Researcher: The target is a colicin E3-like ribonuclease domain-containing protein from Bacillota: MEKSERNWREVPFKDYPVVEFLALHRTNHRWKKEWIHTDKKKRRYYHKDPLHGEVEVYDKNGYHIGVLTPQGDHHPTKGKVEGRTINI

The starting binder is a nanobody, numbered sequentially along its chain: QLQLVESGGGLVQAGGSLRLSCTASGSTNVMGWFRQGPGKEREFVASIVWRDGSTYYVDSVKGRFTISRDNAKNTLYLQMNSLKSEDTAVYYCAAFRDTPYIVLTHWGKGTRVTVSS

Structure prediction before any mutation:
């Protein structure tokens, strides 16, 4: 079974389709145990949500702006969480 | 509303070639191709950063597929050579636009590629 939703918790973040599509690279910063990734221009920051196998997205200042699926689609039910931040 | 229009899919025998095209109705930051084979999840194939031309490929297509762009026509290409039956899929054009509010990914309707043995 290649259905991804059941396995995304166990898939390394570097192998997520959105990470490949956007050519995201690992930074030296972490959210808990998850490495934070960014684009070449450092416009957005991303990390895996290991509990659900999803992608948390932050702006250039580290403020949370949304959630993506592993494929990079907007999450159907989850969105921006006001006040959530990361250290970058 | 960004629109993506793919073309170039078809039936081809193994070892053959196809060229896919995707025209965008407006500016984008990254464009690329995903594919979805029978009974499979959509998977990344290749992308190109629009402004600087940097390219990225999934390992299974390296050396066989070439992604390219024509800035003047807002058109993305995928040259597919040495095609294998495992390349059979619907190929989707994808575009990423960075907005002040949220990251947006847009998808085309797809073009079918069938590789026969």
């Amino acid at each position: 079974m290649e259905k991804s939703e059941r396995n995304w918790r166990e898939v390394p973040f570097k192998d997520y389709p959105v990470v490949e599509f956007l050519a995201l690279h690992r930074t030296n910063h972490r959210w808990k145990k998850e490495w934070i990734h960014t684009d070449k221009k450092k416009r957005r920051y991303y990390h895996k949500d290991p509990l659900h196998g999803e992608v948390e997205v932050y702006d250039k200042n580290g403020y949370h702006i949304g959630v993506l699926t592993p494929q990079g689609d907007h999450h159907p039910t989850k969105g921006k969480v006001e006040g959530r931040t990361i250290n970058i | 509303q960004l629109q993506l229009v793919e073309s170039g899919g078809g039936l081809v025998q193994a070892g053959g070639s196809l060229r896919l095209s995707c025209t965008a109705s407006g500016s984008t930051n990254v464009m690329g191709w995903f594919r979805q084979g029978p009974g499979k999840e959509r998977e990344f194939v290749a992308s190109i950063v629009w402004r600087d031309g940097s390219t990225y490929y999934v390992d299974s297509v390296k050396g066989r597929f070439t992604i390219s762009r024509d800035n003047a026509k807002n058109t993305l290409y995928l040259q597919m050579n040495s095609l294998k039956s495992e390349d059979t899929a619907v190929y989707y054009c994808a575009a990423f636009r960075d907005t002040p509010y949220i990251v947006l990914t847009h998808w085309g309707k797809g073009t079918r590629v069938t590789v026969s043995s």

Modeller: Every structure here, and every gain, loss or tie, is a computational estimate rather than a measurement.

Researcher: The first round is Ser54Val + Asp98Leu + Val103Trp. Binder Ser54 grazes target Lys40, Asp98 forms salt bridges with target Arg43 and Arg44, and Val103 rests against that same Arg44. Are these mutations expected to increase affinity?

Modeller: No; a large decrease is expected, with no reliable binding pose. The bulky tryptophan may not fit, but no mutation is isolated. The starting design remains the reference, the best so far, on which each round builds.

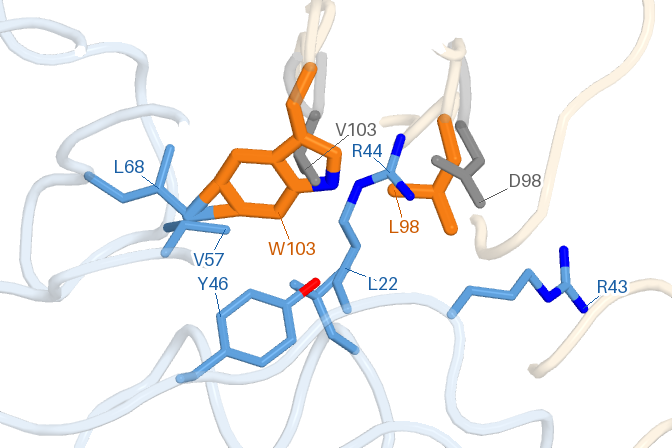
Val103Trp and Asp98Leu, old side chains gray and new ones orange, with target Leu22, Arg43, Arg44 and Tyr46 in blue. The close-ups each come from a single predicted structure, whose polar contacts are dashed; only those that persist from model to model count as bonds in the text.

Researcher: Asp98Ala alone removes the charge paired with target Arg43 and Arg44. How well does the binder bind afterwards?

Modeller: Probably better, by prediction, so this becomes the reference. Ala98 still lies against target Arg44, and binder Val103 gains contact with target Ile65. Binder Arg51 is no longer near the like charge of target Lys41, although Phe34 loses target Pro17 and Thr99 loses its backbone hydrogen bond to target Arg44. The small side chain may allow a fit worth more than the salt bridges.

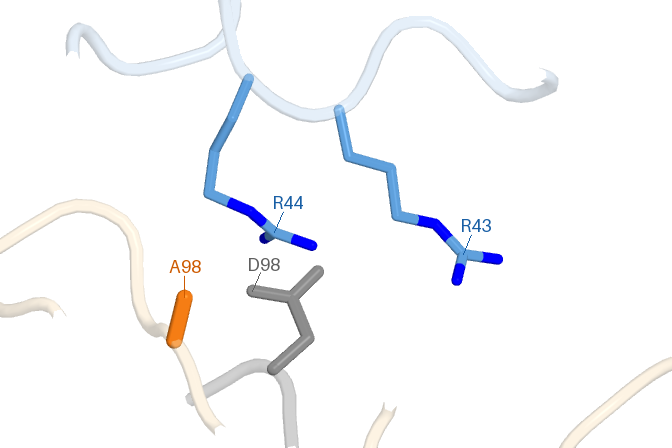
Asp98Ala beside target Arg43 and Arg44.

Researcher: Next is Asp52Ser + Thr99Val + Tyr101Phe. Binder Thr99 brushes target Ile65, while the other two have no consistent contact. Would this be a stronger or a weaker candidate?

Modeller: Much weaker, the predictions suggest, with no convincing pose. Such sparse contacts do not explain the loss.

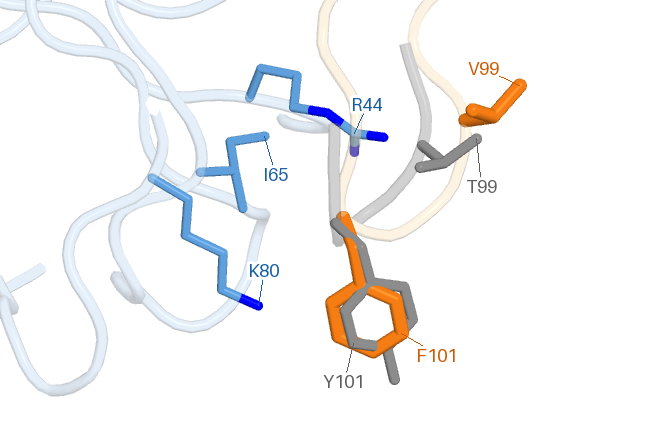
Tyr101Phe and Thr99Val with target Arg44, Ile65 and Lys80.

Researcher: What would you expect Val30Leu + Arg51Glu + Ala95Phe to do to binding? Binder Val30 sits against target Phe21 and Leu22, Arg51 is near target Arg43, and Ala95 just reaches target Phe21.

Modeller: I would expect it to weaken binding greatly, and no dependable pose emerges. Glutamate should suit a nearby arginine, so crowding around target Phe21 is a plausible cause, though the effects cannot be separated.

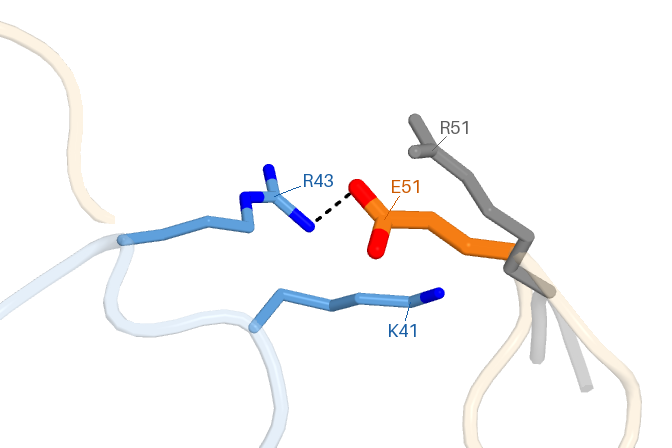
Arg51Glu with target Lys41 and Arg43.

Researcher: Arg51Ser removes the positive charge near target Arg43. Is this variant predicted to bind more strongly?

Modeller: No, it appears comparable in the predictions, and the reference keeps Arg51. The serine only skims target Lys41 and Arg43. Any repulsion involving the arginine seems to cost little overall.

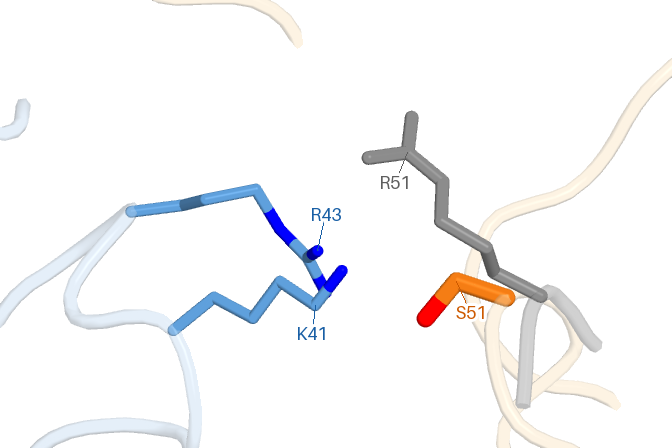
Arg51Ser with target Lys41 and Arg43.

Researcher: Asp52Asn changes a binder residue with no lasting target contact in the reference. Is it expected to increase affinity?

Modeller: No; a large decrease is expected, and the pose becomes uncertain. Direct contacts do not explain this. Asparagine is similar in size but neutral, so longer-range attraction to the target's lysines and arginines may matter.

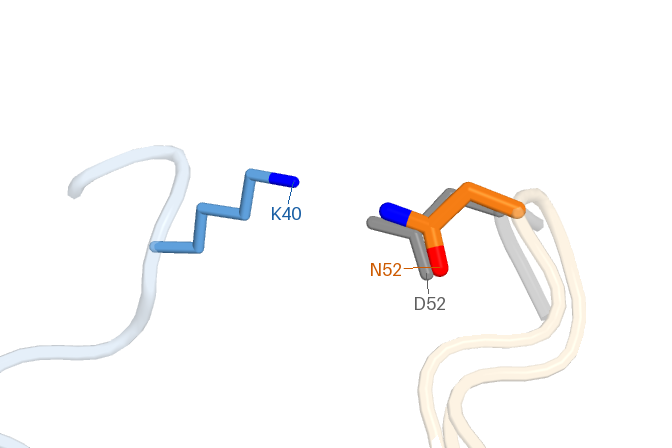
Asp52Asn laid onto the earlier design's pose, with target Lys40.

Researcher: Consider Phe96Leu + Ala98Ser + Tyr101Asn. Binder Phe96 contacts target Phe21, Leu22 and Arg44, Ala98 meets that same arginine, and Tyr101 has no regular partner. How well does this variant bind?

Modeller: Much less well, by prediction, with no clear placement on the target. Losing the ring of Phe96 could loosen the hydrophobic packing, but either accompanying mutation may contribute.

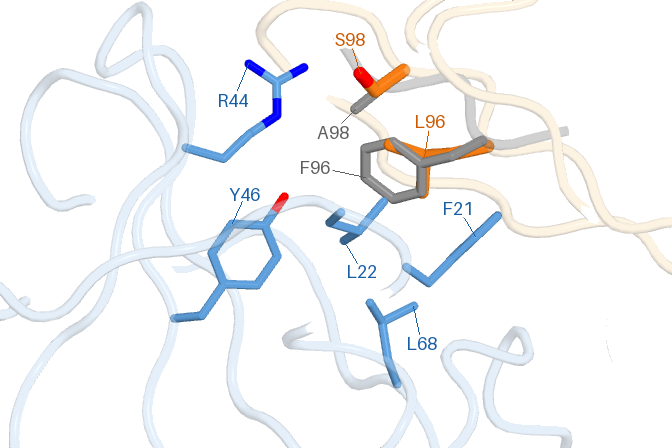
Phe96Leu and Ala98Ser with target Phe21, Leu22 and Arg44.

Researcher: Ala98Gly trims the binder residue resting against target Arg44. Would that make a stronger or a weaker candidate?

Modeller: Far weaker, it seems from the predictions, and without a trustworthy pose. Glycine removes the methyl group and frees the backbone, so alanine may supply both a small contact and useful stiffness in the loop.

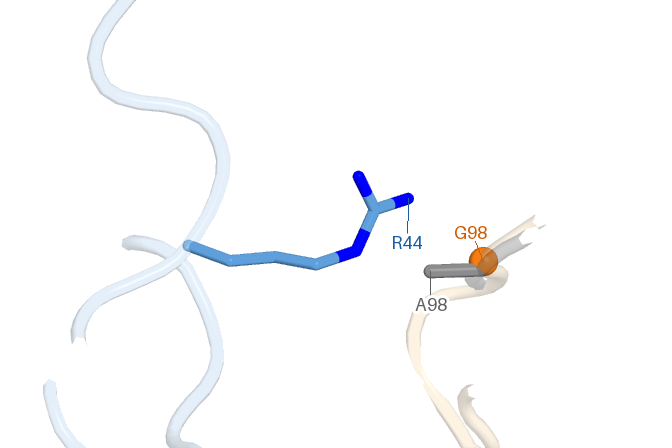
Ala98Gly beside target Arg44.

Researcher: What do you expect from Phe96Ile, which replaces the binder's ring against target Phe21, Leu22 and Arg44?

Modeller: Much weaker binding is expected, and no pose is well supported. Isoleucine is still hydrophobic, which suggests that this position needs the reach and flat shape of phenylalanine as well.

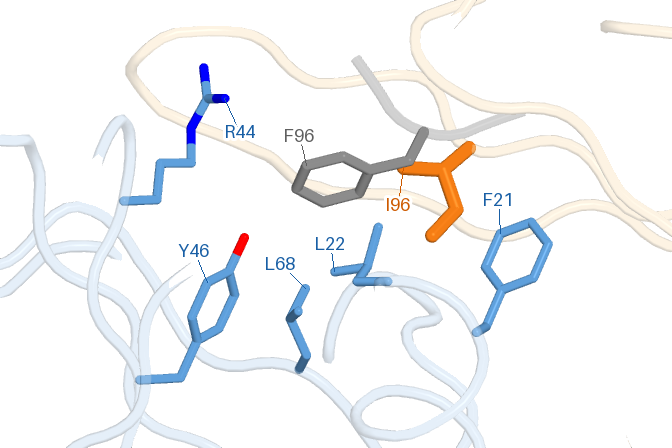
Phe96Ile among target Phe21, Leu22, Arg44, Tyr46 and Leu68.

Researcher: Is Ser47Trp + Phe96Ile + Ile102Met predicted to bind more strongly? Binder Ser47 touches target Phe21 and hydrogen-bonds to its backbone, Phe96 has the contacts just described, and Ile102 has no stable partner.

Modeller: No, it is predicted to bind far more weakly, with no reliable pose. Phe96Ile is already damaging alone, and the additions do not rescue it. Tryptophan probably also sacrifices the serine's hydrogen bond.

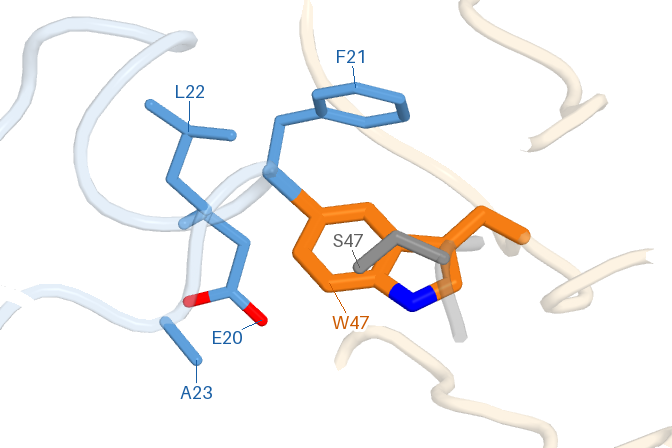
Ser47Trp with target Glu20, Phe21, Leu22 and Ala23.

Researcher: Asp52Val puts a hydrophobic side chain where the binder has no persistent contact. Is an increase in affinity expected?

Modeller: No; a decrease is expected. Val52 only grazes target Lys41, and binder Glu41 comes near the like charge of target Glu5. As with asparagine, losing a negative charge near a basic surface may be the cost.

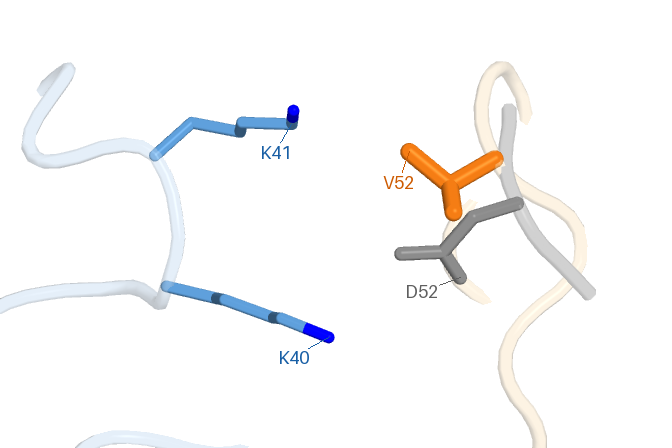
Asp52Val with target Lys40 and Lys41.

Researcher: After Val30Met + Met31Leu + Arg51Ser, how well does the binder bind? Its Val30 contacts target Phe21 and Leu22, Met31 brushes that phenylalanine, and Arg51 lies near target Arg43.

Modeller: Probably far less well, as modelled, and its placement is unresolved. Arg51Ser is about neutral alone, so suspicion falls on the mutations near target Phe21, without singling out either.

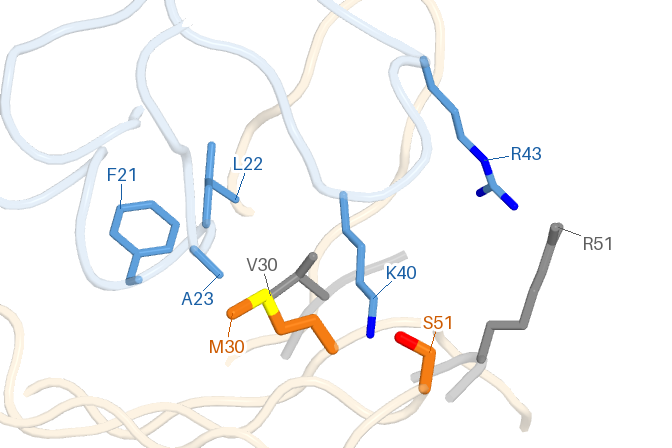
Val30Met and Arg51Ser with target Phe21, Leu22, Lys40 and Arg43.

Researcher: Would Ser47Thr + Asp52Gly + Phe96Arg be stronger or weaker? Binder Ser47 hydrogen-bonds to the backbone of target Phe21, Asp52 lacks a steady partner, and Phe96 meets target Phe21, Leu22 and Arg44.

Modeller: Much weaker, by prediction, with no credible pose. Arginine would bring charge into a largely hydrophobic patch, while position 52 again loses its acid. Any of these mutations could contribute.

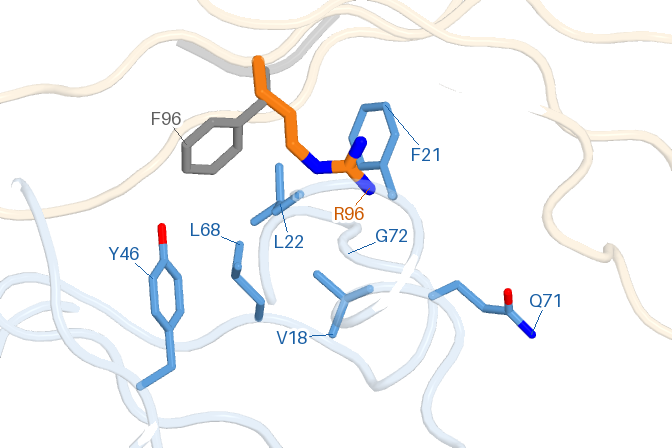
Phe96Arg laid onto the earlier design's pose, with target Phe21, Leu22, Tyr46 and Leu68.

Researcher: What, if anything, should Ser54Arg do to binding? The binder's serine makes only glancing contact with target Lys40.

Modeller: It is expected to weaken binding sharply, leaving no settled pose. A long, positive side chain near that lysine could cause repulsion or crowding.

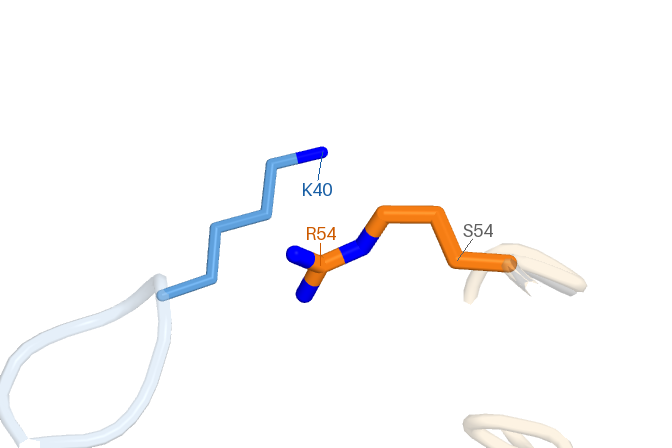
Ser54Arg laid onto the earlier design's pose, with target Lys40.

Researcher: Is Asp52Glu + Tyr56Arg + Leu104Gly predicted to bind more strongly? Binder Tyr56 rests on target Ala23, while the other two have no consistent contact in the reference.

Modeller: Yes, it is predicted to bind far more strongly, and it becomes the reference. Glu52 lies against target Lys41 and forms a salt bridge with target Arg43, perhaps thanks to its extra length. Arg56 keeps target Ala23 and adds the oppositely charged target Glu20. Gly104 skims target Leu68, Gly72, Asp73 and His74, and binder Ile102 now meets that histidine, suggesting that the slimmer loop settles closer. The credit belongs to the combination.

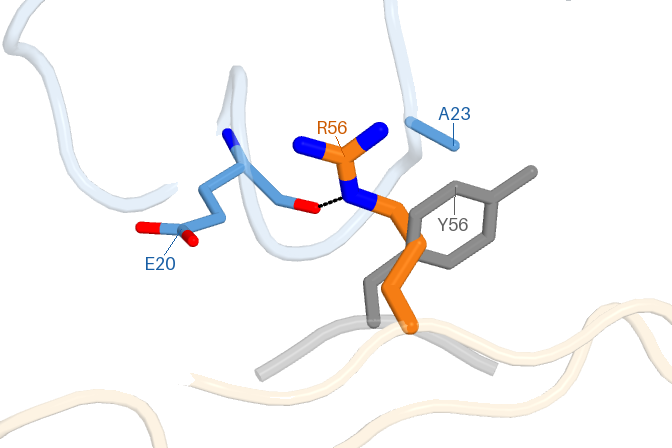
Tyr56Arg with target Glu20 and Ala23.

Researcher: Is Gly32Ser + Arg51Lys + Ala98Arg expected to increase affinity? Binder Gly32 just reaches target Phe21, Arg51 is near target Arg43, and Ala98 touches target Arg44.

Modeller: No; a large decrease is expected, with no dependable pose. Arg98 would face the target's arginines, and Ser32 might crowd its phenylalanine, but neither effect is isolated.

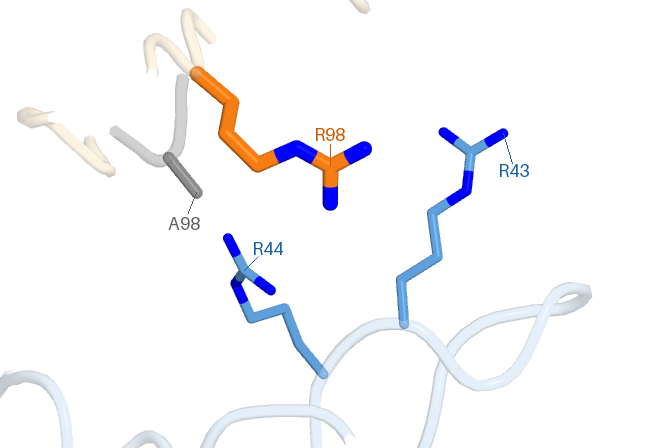
Ala98Arg with target Arg43 and Arg44.

Researcher: Val30Met alone lengthens the binder side chain against target Phe21 and Leu22. How well does that variant bind?

Modeller: Much less well than the reference, by prediction. Methionine keeps both contacts, and binder Glu52 gains a salt bridge with target Lys41, but binder Ser47 loses its hydrogen bond to the backbone of target Phe21. The longer side chain may push that region out of alignment.

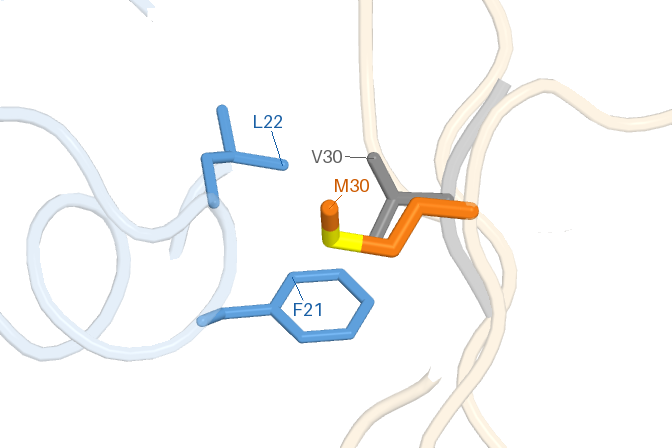
Val30Met with target Phe21 and Leu22.

Researcher: Ile102Tyr changes the binder residue lying against target His74. Would it make a stronger or a weaker candidate?

Modeller: Stronger, the predictions suggest, and it becomes the reference. Tyrosine contacts the same histidine, and its flat ring may fit the imidazole better than a branched side chain does.

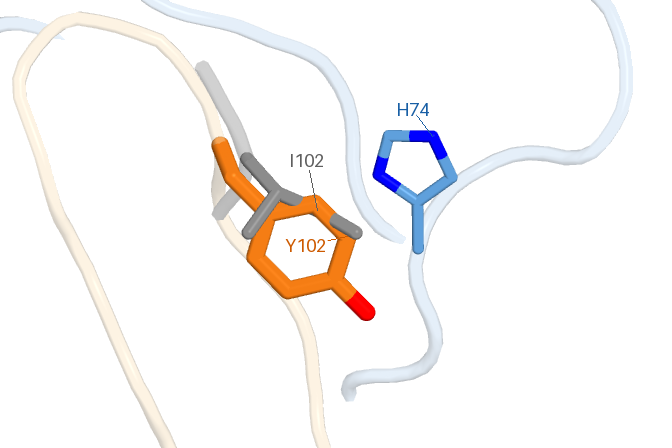
Ile102Tyr beside target His74.

Researcher: What would you expect Gly32Leu to do? The binder's glycine only lightly touches target Phe21.

Modeller: I would expect much weaker binding. Leu32 does press against target Phe21, and binder Arg56 gains hydrogen bonds to the backbone of target Glu20 and Phe21. However, binder Phe44 loses contact with both of those residues, and binder Val30 loses the phenylalanine. The added bulk seems to displace existing packing.

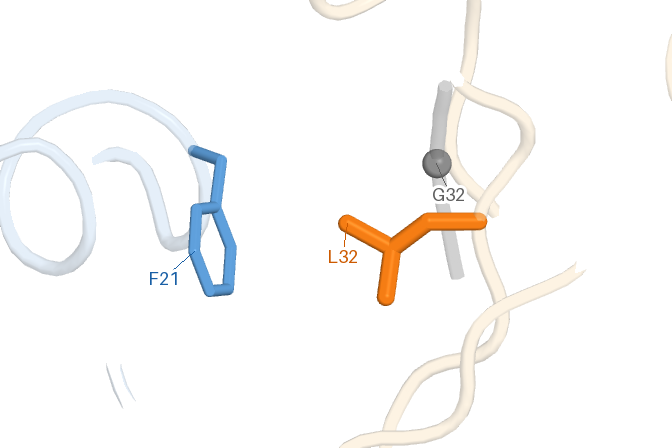
Gly32Leu beside target Phe21.

Researcher: Which design is best overall?

Modeller: It carries Asp52Glu + Tyr56Arg + Ala98 from Asp98Ala, together with Ile102Tyr + Leu104Gly. It has a confidently modelled interface and is predicted to bind far better than the start: QLQLVESGGGLVQAGGSLRLSCTASGSTNVMGWFRQGPGKEREFVASIVWREGSTRYVDSVKGRFTISRDNAKNTLYLQMNSLKSEDTAVYYCAAFRATPYYVGTHWGKGTRVTVSS

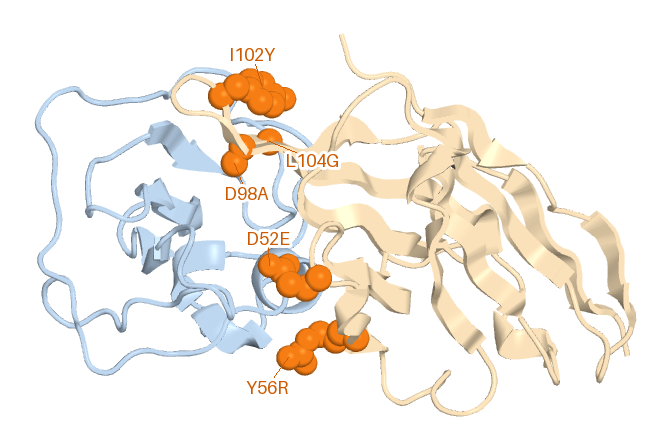
The whole final complex, target pale blue and binder pale orange, with side chains that differ from the start as orange spheres.

Researcher: What does this target want from a binder?

Modeller: The predictions favor a snug enclosure of target Phe21, formed by binder Val30, Phe34, Phe44, Ser47, Ala94, Phe96 and Thr105. There they prefer compact valine at 30, glycine at neighboring 32 and an aromatic ring at 96, with Ser47 hydrogen-bonding to the target backbone.

Toward the target's basic Lys41, Arg43 and Arg44, they favor an acid at binder position 52 and alanine at 98, while 51 tolerates serine. Glu52 is favored together with Arg56 and Gly104, and tyrosine at 102 suits target His74. In the best design, binder Val103 also fills the hydrophobic patch at target Val57, Ile65 and Leu68, while Thr105 and Trp107 hydrogen-bond to target Gly72 and Asp73, respectively.

The predictions disfavor extra bulk at binder positions 30 and 32, a neutral residue at 52, arginine at 54, loss of the ring at 96 and glycine at 98.